The target is the DUF4298 domain-containing protein from Bergeyella porcorum, and the binder is a 94-residue minibinder.

Target sequence: MTQEQIKTIKEQEQNLKSASDFLEKATALLEEWKSLQPKIQSLEAYYYSPQWQKDYERSNQTSLDFPHGVLSEDAVYLFLAHQQQTAIDYIKLMANILDSKPSK
Starting binder sequence: SEAIEAVRKKLQPFVKRVVDHVEENGDSEEILDNLVDDTKDEFKELYEEFKVAVGDGPSDEEVRYRFLRLFLQILISSGEPAGPRLAQKFARQL

A model of the two together, with the target as the first chain:
Amino acid sequence: MTQEQIKTIKEQEQNLKSASDFLEKATALLEEWKSLQPKIQSLEAYYYSPQWQKDYERSNQTSLDFPHGVLSEDAVYLFLAHQQQTAIDYIKLMANILDSKPSK
Amino acid sequence: SEAIEAVRKKLQPFVKRVVDHVEENGDSEEILDNLVDDTKDEFKELYEEFKVAVGDGPSDEEVRYRFLRLFLQILISSGEPAGPRLAQKFARQL
Repeated sequence: MTQEQIKTIKEQEQNLKSASDFLEKATALLEEWKSLQPKIQSLEAYYYSPQWQKDYERSNQTSLDFPHGVLSEDAVYLFLAHQQQTAIDYIKLMANILDSKPSK
Repeated sequence: SEAIEAVRKKLQPFVKRVVDHVEENGDSEEILDNLVDDTKDEFKELYEEFKVAVGDGPSDEEVRYRFLRLFLQILISSGEPAGPRLAQKFARQL
């Protein structure tokens, strides 16, 4: 076996390890993102609710001693926008991966 | 369903007109309030069409949420910086 063959085998083994490690992590994160969907839907429903507006107005009238970024006009909206864009980017990447054809 | 998709197709130009108005006139609270007031009847008519399309199964609260979610998705896609304020002002109309 030549030194060039050995170098190629070692490089492709490292590529396989790196890609396999990434895919395992990506799969776990996808399952976590899936499990978060009920919580995200609850957050979205609250943001659009009349109760959110009441809570927003009260937060402007009194000091709250706990984190309440959910009552800013921007935070929930921007999170939902970011999730939507992330989902679109995933769809585009998956379409590219699945639609690749080798040349003859 | 086909009926829900018909509402989506009507919401897209509605949002475009709202966003175009803000781009042309600015986003002061007065401008946004007047824009919402001038367009709220059309917005509510689209909501009523959506309620009919969804049918009697879901609660009124669930139907309202589904409509506002659809509206939000279109509004977010527009990229309009006044999007958060418009979302809240229109949600109050229902």

Every structure and every outcome here is the output of a structure prediction model; none has been checked by experiment.

In the starting design, the binder's Leu72, on helix 3, packs on the target's Tyr48 and Tyr77. The substitution is L72N. Does the L72N mutant retain less affinity for the target than the starting design?

No, it is predicted to hold more, and it becomes the current lead. Asn72 still packs on Tyr48 but gives up Tyr77. Nearby, the binder's Leu75 and Ala87 now pack on Tyr77, and the backbone of Gln73 hydrogen-bonds to the target's Gln84. These new contacts may more than repay the lost one.

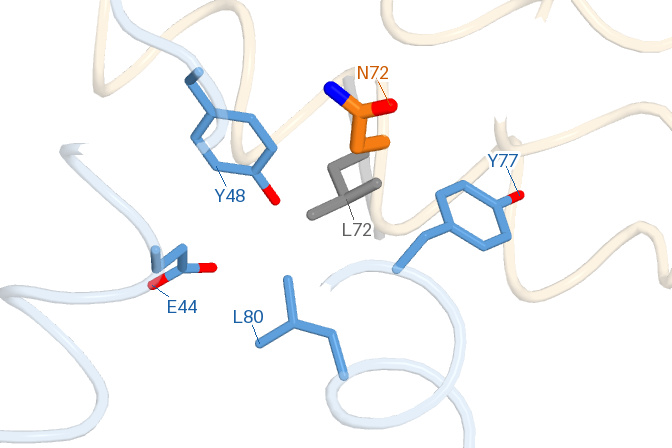
L72N in close-up, with the old side chain gray, the new one orange and the target's residues, including Tyr48 and Tyr77, blue. The close-ups each come from a single predicted structure, whose polar contacts are dashed; the text follows the consensus of the predictions, so the two can differ.

Two substitutions come next: N72L, at a residue packing on the target's Tyr48, and P84M, on helix 4, where Pro84 packs on the target's Glu73, Asp74 and Tyr77. With respect to the target, does this double mutant bind more tightly than the current lead?

No; predicted binding is far weaker, and the lead stands. The model no longer settles on a reliable placement for the binder, so there are no new contacts to interpret. Since N72L merely restores the starting residue, and the starting design did have a placement, suspicion falls on P84M.

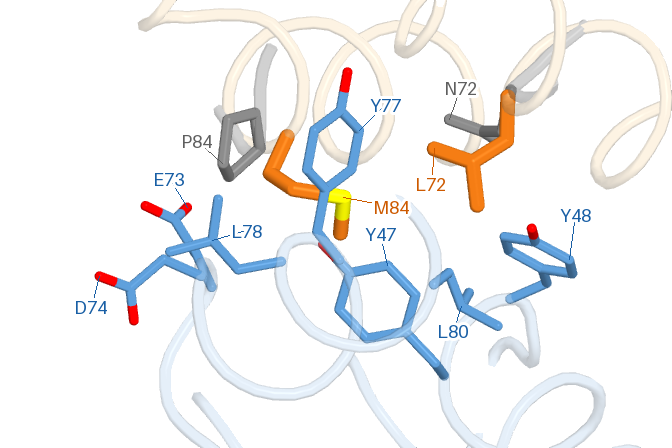
P84M and N72L, with the mutant laid onto the earlier design's pose, near the target's Tyr48, Glu73 and Tyr77.

Leu75, on helix 3, packs on the target's Tyr77. The substitution is L75G. Is this mutant worth synthesizing if the goal is tighter binding?

No, it is predicted to bind worse, so Leu75 stays. Gly75 hardly reaches Tyr77, and the neighbouring Ile76 loses its backbone hydrogen bond to that same residue. Glycine has no side chain to offer Tyr77, which probably contributes.

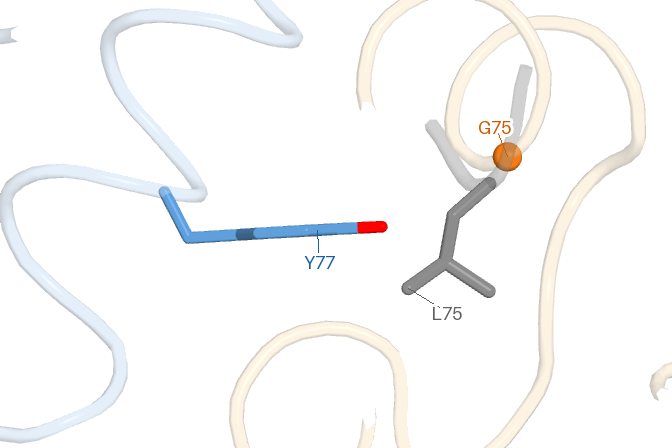
L75G beside the target's Tyr77.

The next mutant pairs L68K with R92L. Leu68, on helix 3, packs on the target's Tyr48; Arg92, on helix 4, packs on and hydrogen-bonds to the target's Gln53. Does the pair retain less affinity than the current lead?

Yes, it is predicted to retain less, and neither substitution is kept. Lys68 still packs on Tyr48, while Leu92 packs on Pro50 and Gln53 without the hydrogen bond. Arg85 gains a salt bridge to the target's Glu73, but Arg64 loses its contacts with Tyr48 and Pro50, and Leu75 loses Tyr77. Leucine's inability to replace arginine's polar contact may matter, though the pair cannot be separated.

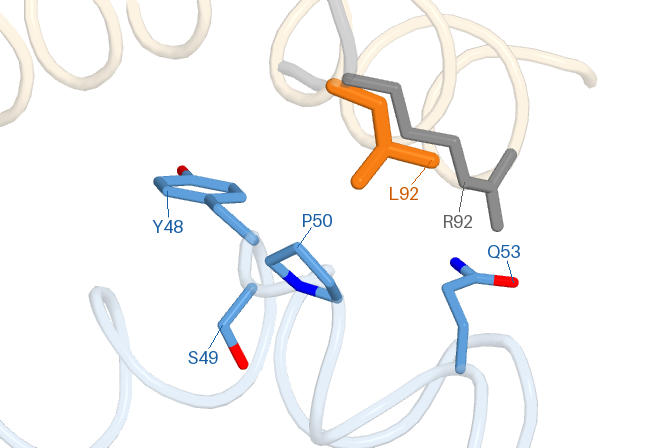
R92L, with the old binder laid onto the new pose, near the target's Pro50 and Gln53.

Arg92 is changed again, this time as R92Y, together with R64I. Arg64, on helix 3, hydrogen-bonds to the backbone of the target's Tyr48 and packs on Pro50. With respect to the target, does this mutant bind more tightly than the current lead?

No; binding is predicted to be weaker, and both arginines remain. Ile64 makes no lasting contact with the target, and Tyr92 packs on Gln53 but loses the hydrogen bond. Arg85 newly packs on Glu73, evidently without making up the difference. Isoleucine's side chain cannot hydrogen-bond, a likely part of the loss, but the two changes arrive together.

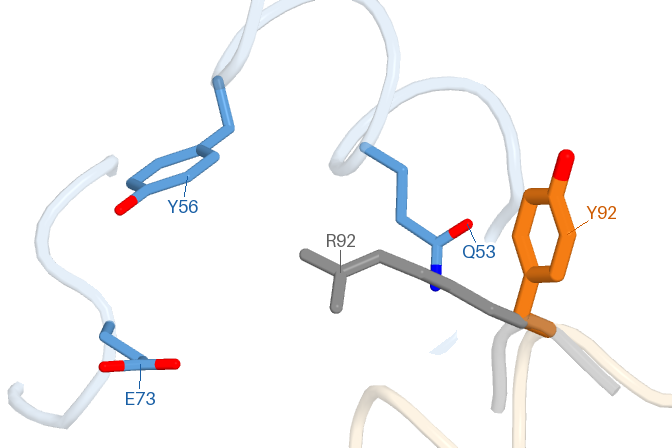
R92Y near the target's Gln53 and Glu73.

Ser77, on helix 3, hydrogen-bonds to the target's Gln84, while Gly83, on helix 4, only grazes Tyr77. The substitutions are S77L and G83Y. Is the mutant worth synthesizing if tighter binding is the goal?

No, it is predicted to bind far worse, and the lead is unchanged. Leu77 makes only slight contact with Gln84 and the target's Ile88. Tyr83 gains a backbone hydrogen bond to Tyr77, but Ile76 loses its own. Leucine cannot replace serine's side-chain hydrogen bond, which may explain part of the drop; G83Y's share is unknown.

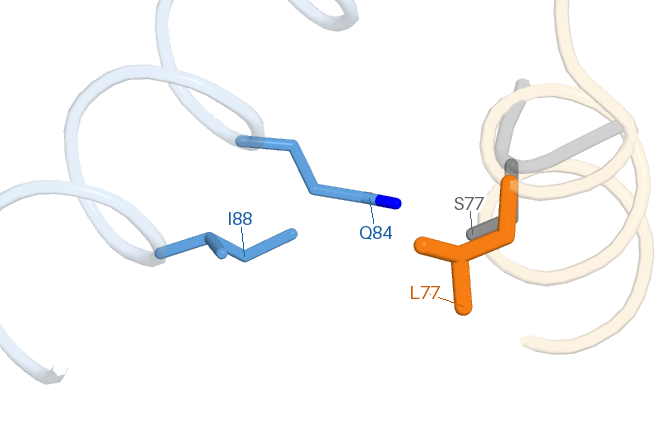
S77L near the target's Gln84 and Ile88.

Leu75, still packing on the target's Tyr77, now receives the substitution L75M. Does this mutant retain less affinity than the current lead?

No, it is predicted to retain about the same, so the lead keeps Leu75. Met75 touches Tyr77 only lightly. Methionine is also sizeable and largely nonpolar, which may be why it is tolerated where glycine is not.

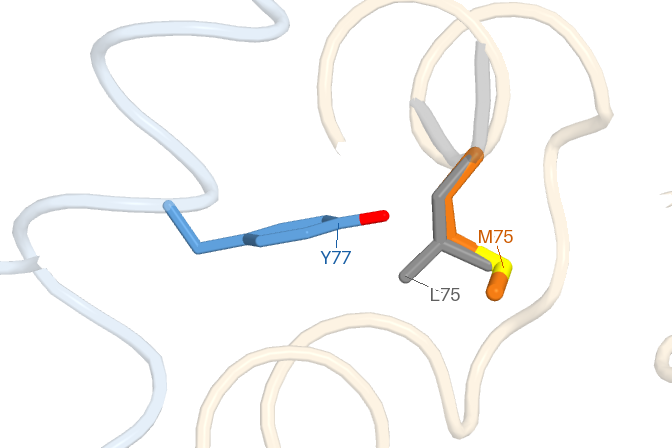
L75M beside the target's Tyr77.

Two helix 3 substitutions follow, Q73I and I76L. Gln73 makes a backbone hydrogen bond to the target's Gln84; Ile76 makes one to Tyr77 and packs on Tyr77, Leu80 and Ala81. With respect to the target, does the mutant bind more tightly than the current lead?

No; binding is predicted to be weaker, and neither change is kept. Ile73 preserves its backbone bond. Leu76 keeps its packing and adds Gln84, but its backbone bond to Tyr77 passes to Leu75. With so much conserved, the contacts do not really explain the decline.

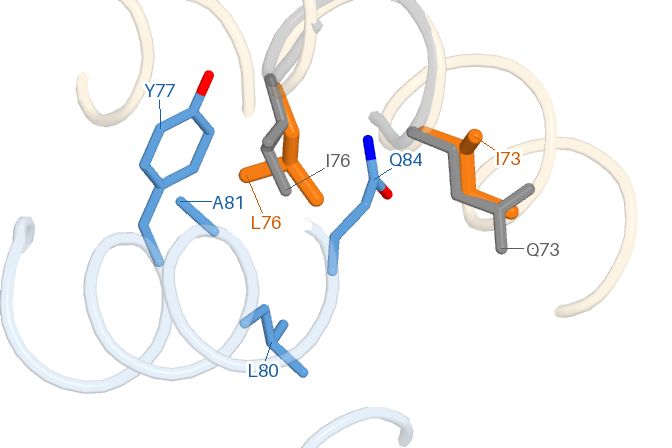
I76L and Q73I near the target's Tyr77, Leu80, Ala81 and Gln84.

Arg69, on helix 3, packs on the target's Glu44 and Tyr48 and forms a salt bridge with Glu44. Arg85, on helix 4, just brushes Glu73. The substitutions are R69K and R85W. Is this mutant worth synthesizing if the goal is tighter binding?

Yes, likely worth it: it is predicted to bind better, and both substitutions enter the current lead. Lys69 keeps all of arginine's listed contacts, as its matching positive charge allows. Trp85 packs on Glu73, although Gln88 loses its hydrogen bonds to Gln53. The larger surface of tryptophan may help, but the pair is untested separately.

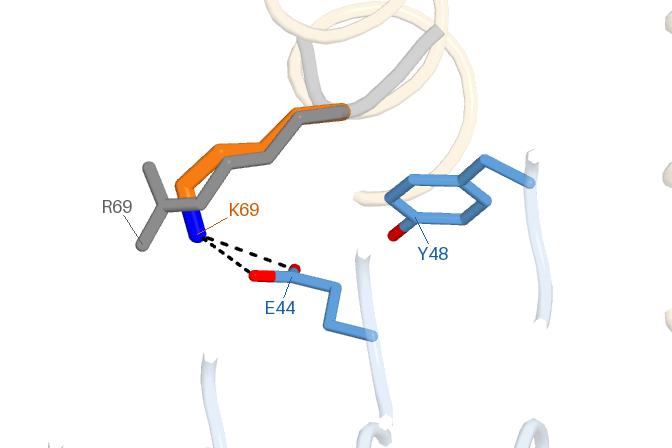
R69K near the target's Glu44 and Tyr48.

R64N and I76T are tried together. Arg64 still hydrogen-bonds to the backbone of the target's Tyr48 and packs on Pro50; Ile76 packs on Tyr77, Leu80 and Ala81, with a backbone bond to Tyr77. Does the mutant retain less affinity than the current lead?

Yes, it is predicted to retain far less, and the lead is unchanged. Asn64 has no steady contact with the target. Thr76 keeps its backbone bond and gains a hydrogen bond to Gln84, but loses Leu80. Trp85 gains a hydrogen bond to Glu73, while Lys69 loses Tyr48 and Pro84 loses Glu73. Both new side chains are smaller, which may cost contact; their shares cannot be divided.

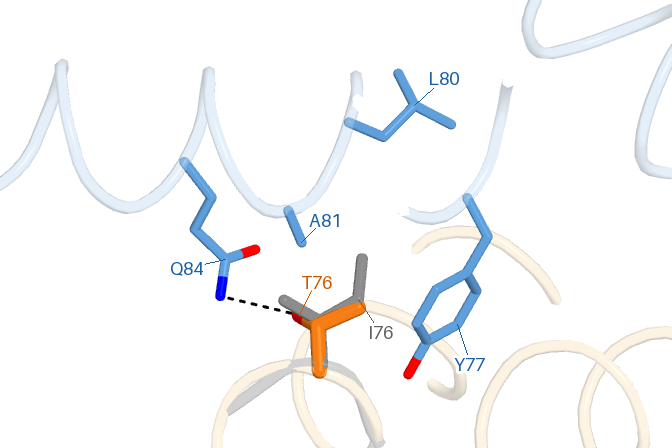
I76T near the target's Tyr77, Leu80, Ala81 and Gln84.

At Leu75, which packs on the target's Tyr77, the substitution is now L75F. With respect to the target, does this mutant bind more tightly than the current lead?

No; predicted binding is weaker, and Leu75 remains. Phe75 barely meets Tyr77, even though Gln88 and Arg92 gain hydrogen bonds to Gln53. Methionine's contact was equally slight without a penalty, so contacts alone do not explain this; phenylalanine's rigid ring may simply fit less well.

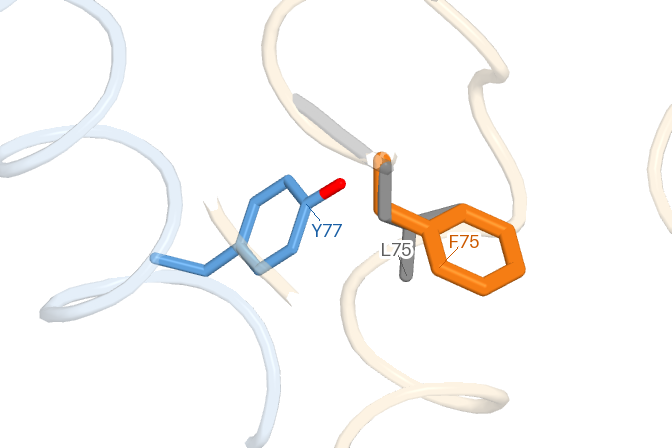
L75F beside the target's Tyr77.

Lys69 packs on the target's Glu44 and Tyr48 and holds a salt bridge with Glu44. The substitution is K69Y. Is the mutant worth synthesizing for tighter binding?

No, it is predicted to bind far worse, so Lys69 stays. Tyr69 packs on Glu44 but loses both Tyr48 and the salt bridge. Trp85 gains a hydrogen bond to Glu73, and Pro84 loses its packing there. Tyrosine lacks the positive charge that suits Glu44, a probable reason for the large drop.

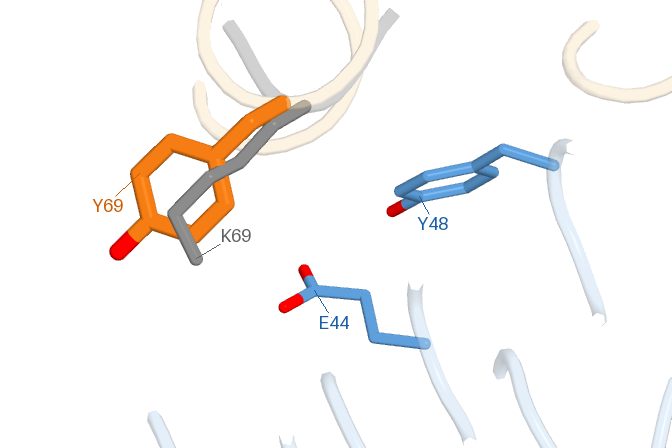
K69Y near the target's Glu44 and Tyr48.

Ala91, on helix 4, makes only marginal contact with the target's Tyr48 and Gln53. The substitution is A91F. Does this mutant retain less affinity than the current lead?

No, it is predicted to hold more, and Phe91 joins the lead. It packs on Tyr47 and Tyr48. Asn72 also packs on Tyr77, and Gln88 and Arg92 gain hydrogen bonds to Gln53. A large aromatic side chain probably suits this tyrosine-rich patch better than small alanine.

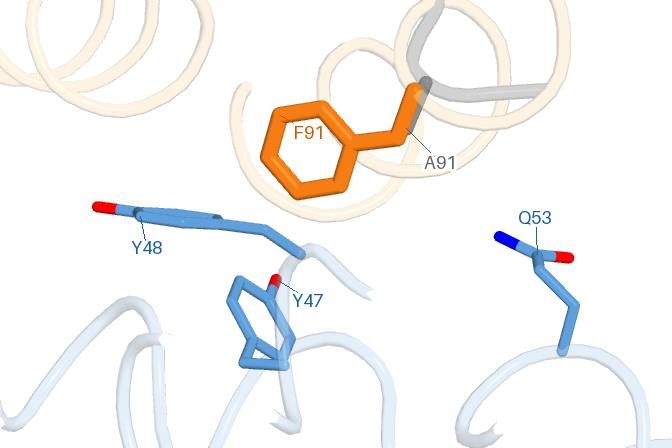
A91F near the target's Tyr47, Tyr48 and Gln53.

Tyr65, on helix 3, hydrogen-bonds to the target's Glu44 and packs on Glu44, Ala45 and Tyr48. Pro84 packs on Glu73, Asp74 and Tyr77. The substitutions are Y65F and P84K. With respect to the target, does the mutant bind more tightly than the current lead?

No; predicted binding is far weaker, and both original residues stay. The binder's placement becomes unreliable, so its new contacts cannot be read. Phenylalanine lacks tyrosine's hydroxyl and cannot restore the bond to Glu44, but P84K may be equally responsible.

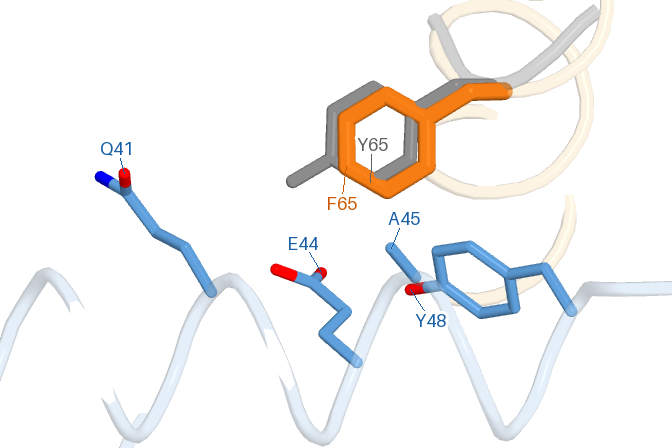
Y65F, with the mutant laid onto the earlier design's pose, near the target's Glu44, Ala45 and Tyr48.

Y65H is combined with Q73P. Tyr65 has the same contacts with the target's Glu44, Ala45 and Tyr48, while Gln73, also on helix 3, makes only faint contact with Gln84. Is this mutant worth synthesizing if the goal is tighter binding?

No, it is predicted to bind far worse, and the lead holds. Again the model finds no dependable placement. Proline is generally a poor fit within a helix, so Q73P could be disruptive by itself; the effect of Y65H remains unresolved.

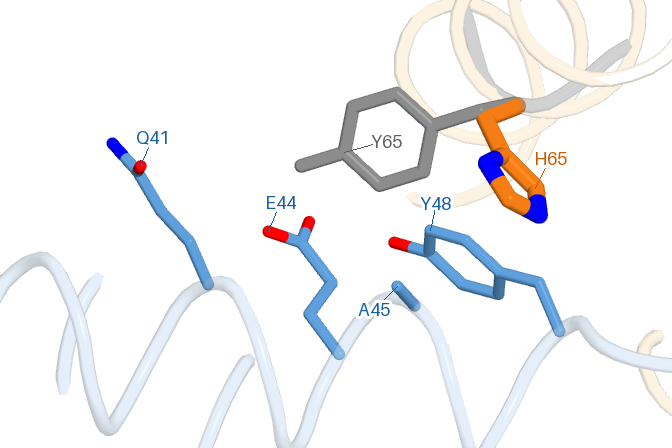
Y65H, with the mutant laid onto the earlier design's pose, near the target's Glu44, Ala45 and Tyr48.

Y65K and P84Y replace the same Tyr65, bound to the target's Glu44, and the same Pro84, packed on Glu73, Asp74 and Tyr77. Does this mutant retain less affinity than the current lead?

Yes, it is predicted to retain far less, and neither substitution is adopted. No trustworthy placement emerges here either. Lysine's charge could suit Glu44, but it lacks tyrosine's aromatic ring; which change does the damage cannot be told.

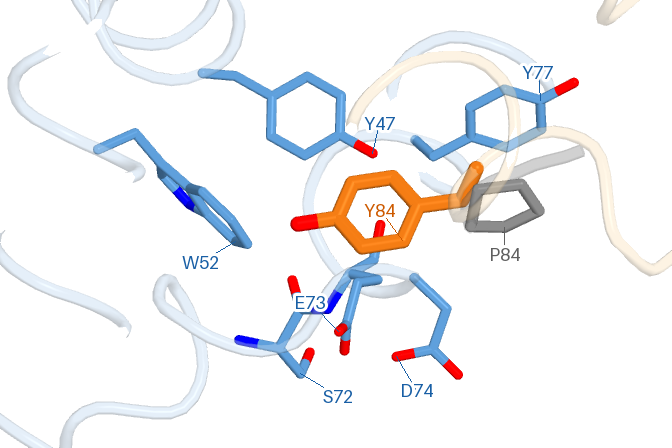
P84Y, with the mutant laid onto the earlier design's pose, near the target's Glu73, Asp74 and Tyr77.

The best design overall is therefore the A91F mutant, which also carries L72N, R69K and R85W. It is predicted to bind far better than the starting design.

Final binder sequence: SEAIEAVRKKLQPFVKRVVDHVEENGDSEEILDNLVDDTKDEFKELYEEFKVAVGDGPSDEEVRYRFLKLFNQILISSGEPAGPWLAQKFFRQL

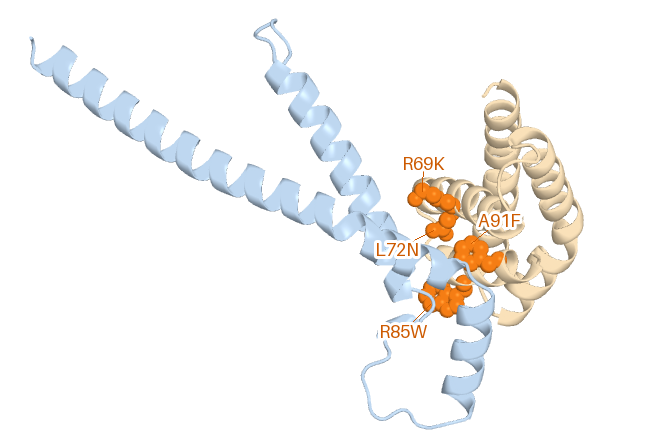
The whole final complex, with the target pale blue, the binder pale orange, and the side chains that differ from the start shown as orange spheres.

What does this target want from a binder? The predictions favor a positive charge at position 69 facing the target's Glu44, a broad aromatic at 91 against Tyr47 and Tyr48, and asparagine rather than leucine at 72. Position 75, by Tyr77, favors leucine or methionine over glycine or phenylalanine. Tryptophan at 85 looks promising beside Glu73, though it was tested only alongside R69K.

Other preferences are less certain because substitutions came in pairs. Keeping Tyr65 near Glu44 and Pro84 near Glu73 and Tyr77 seems prudent: every mutant that changed either lost its reliable placement. Arg64 and Arg92 supply polar contacts around Tyr48 and Gln53, Ser77 does so at Gln84, and Ile76 offers a nonpolar surface to Tyr77, Leu80 and Ala81. The predictions advise against giving up these contacts, and against assuming that a bigger side chain or one extra hydrogen bond will compensate.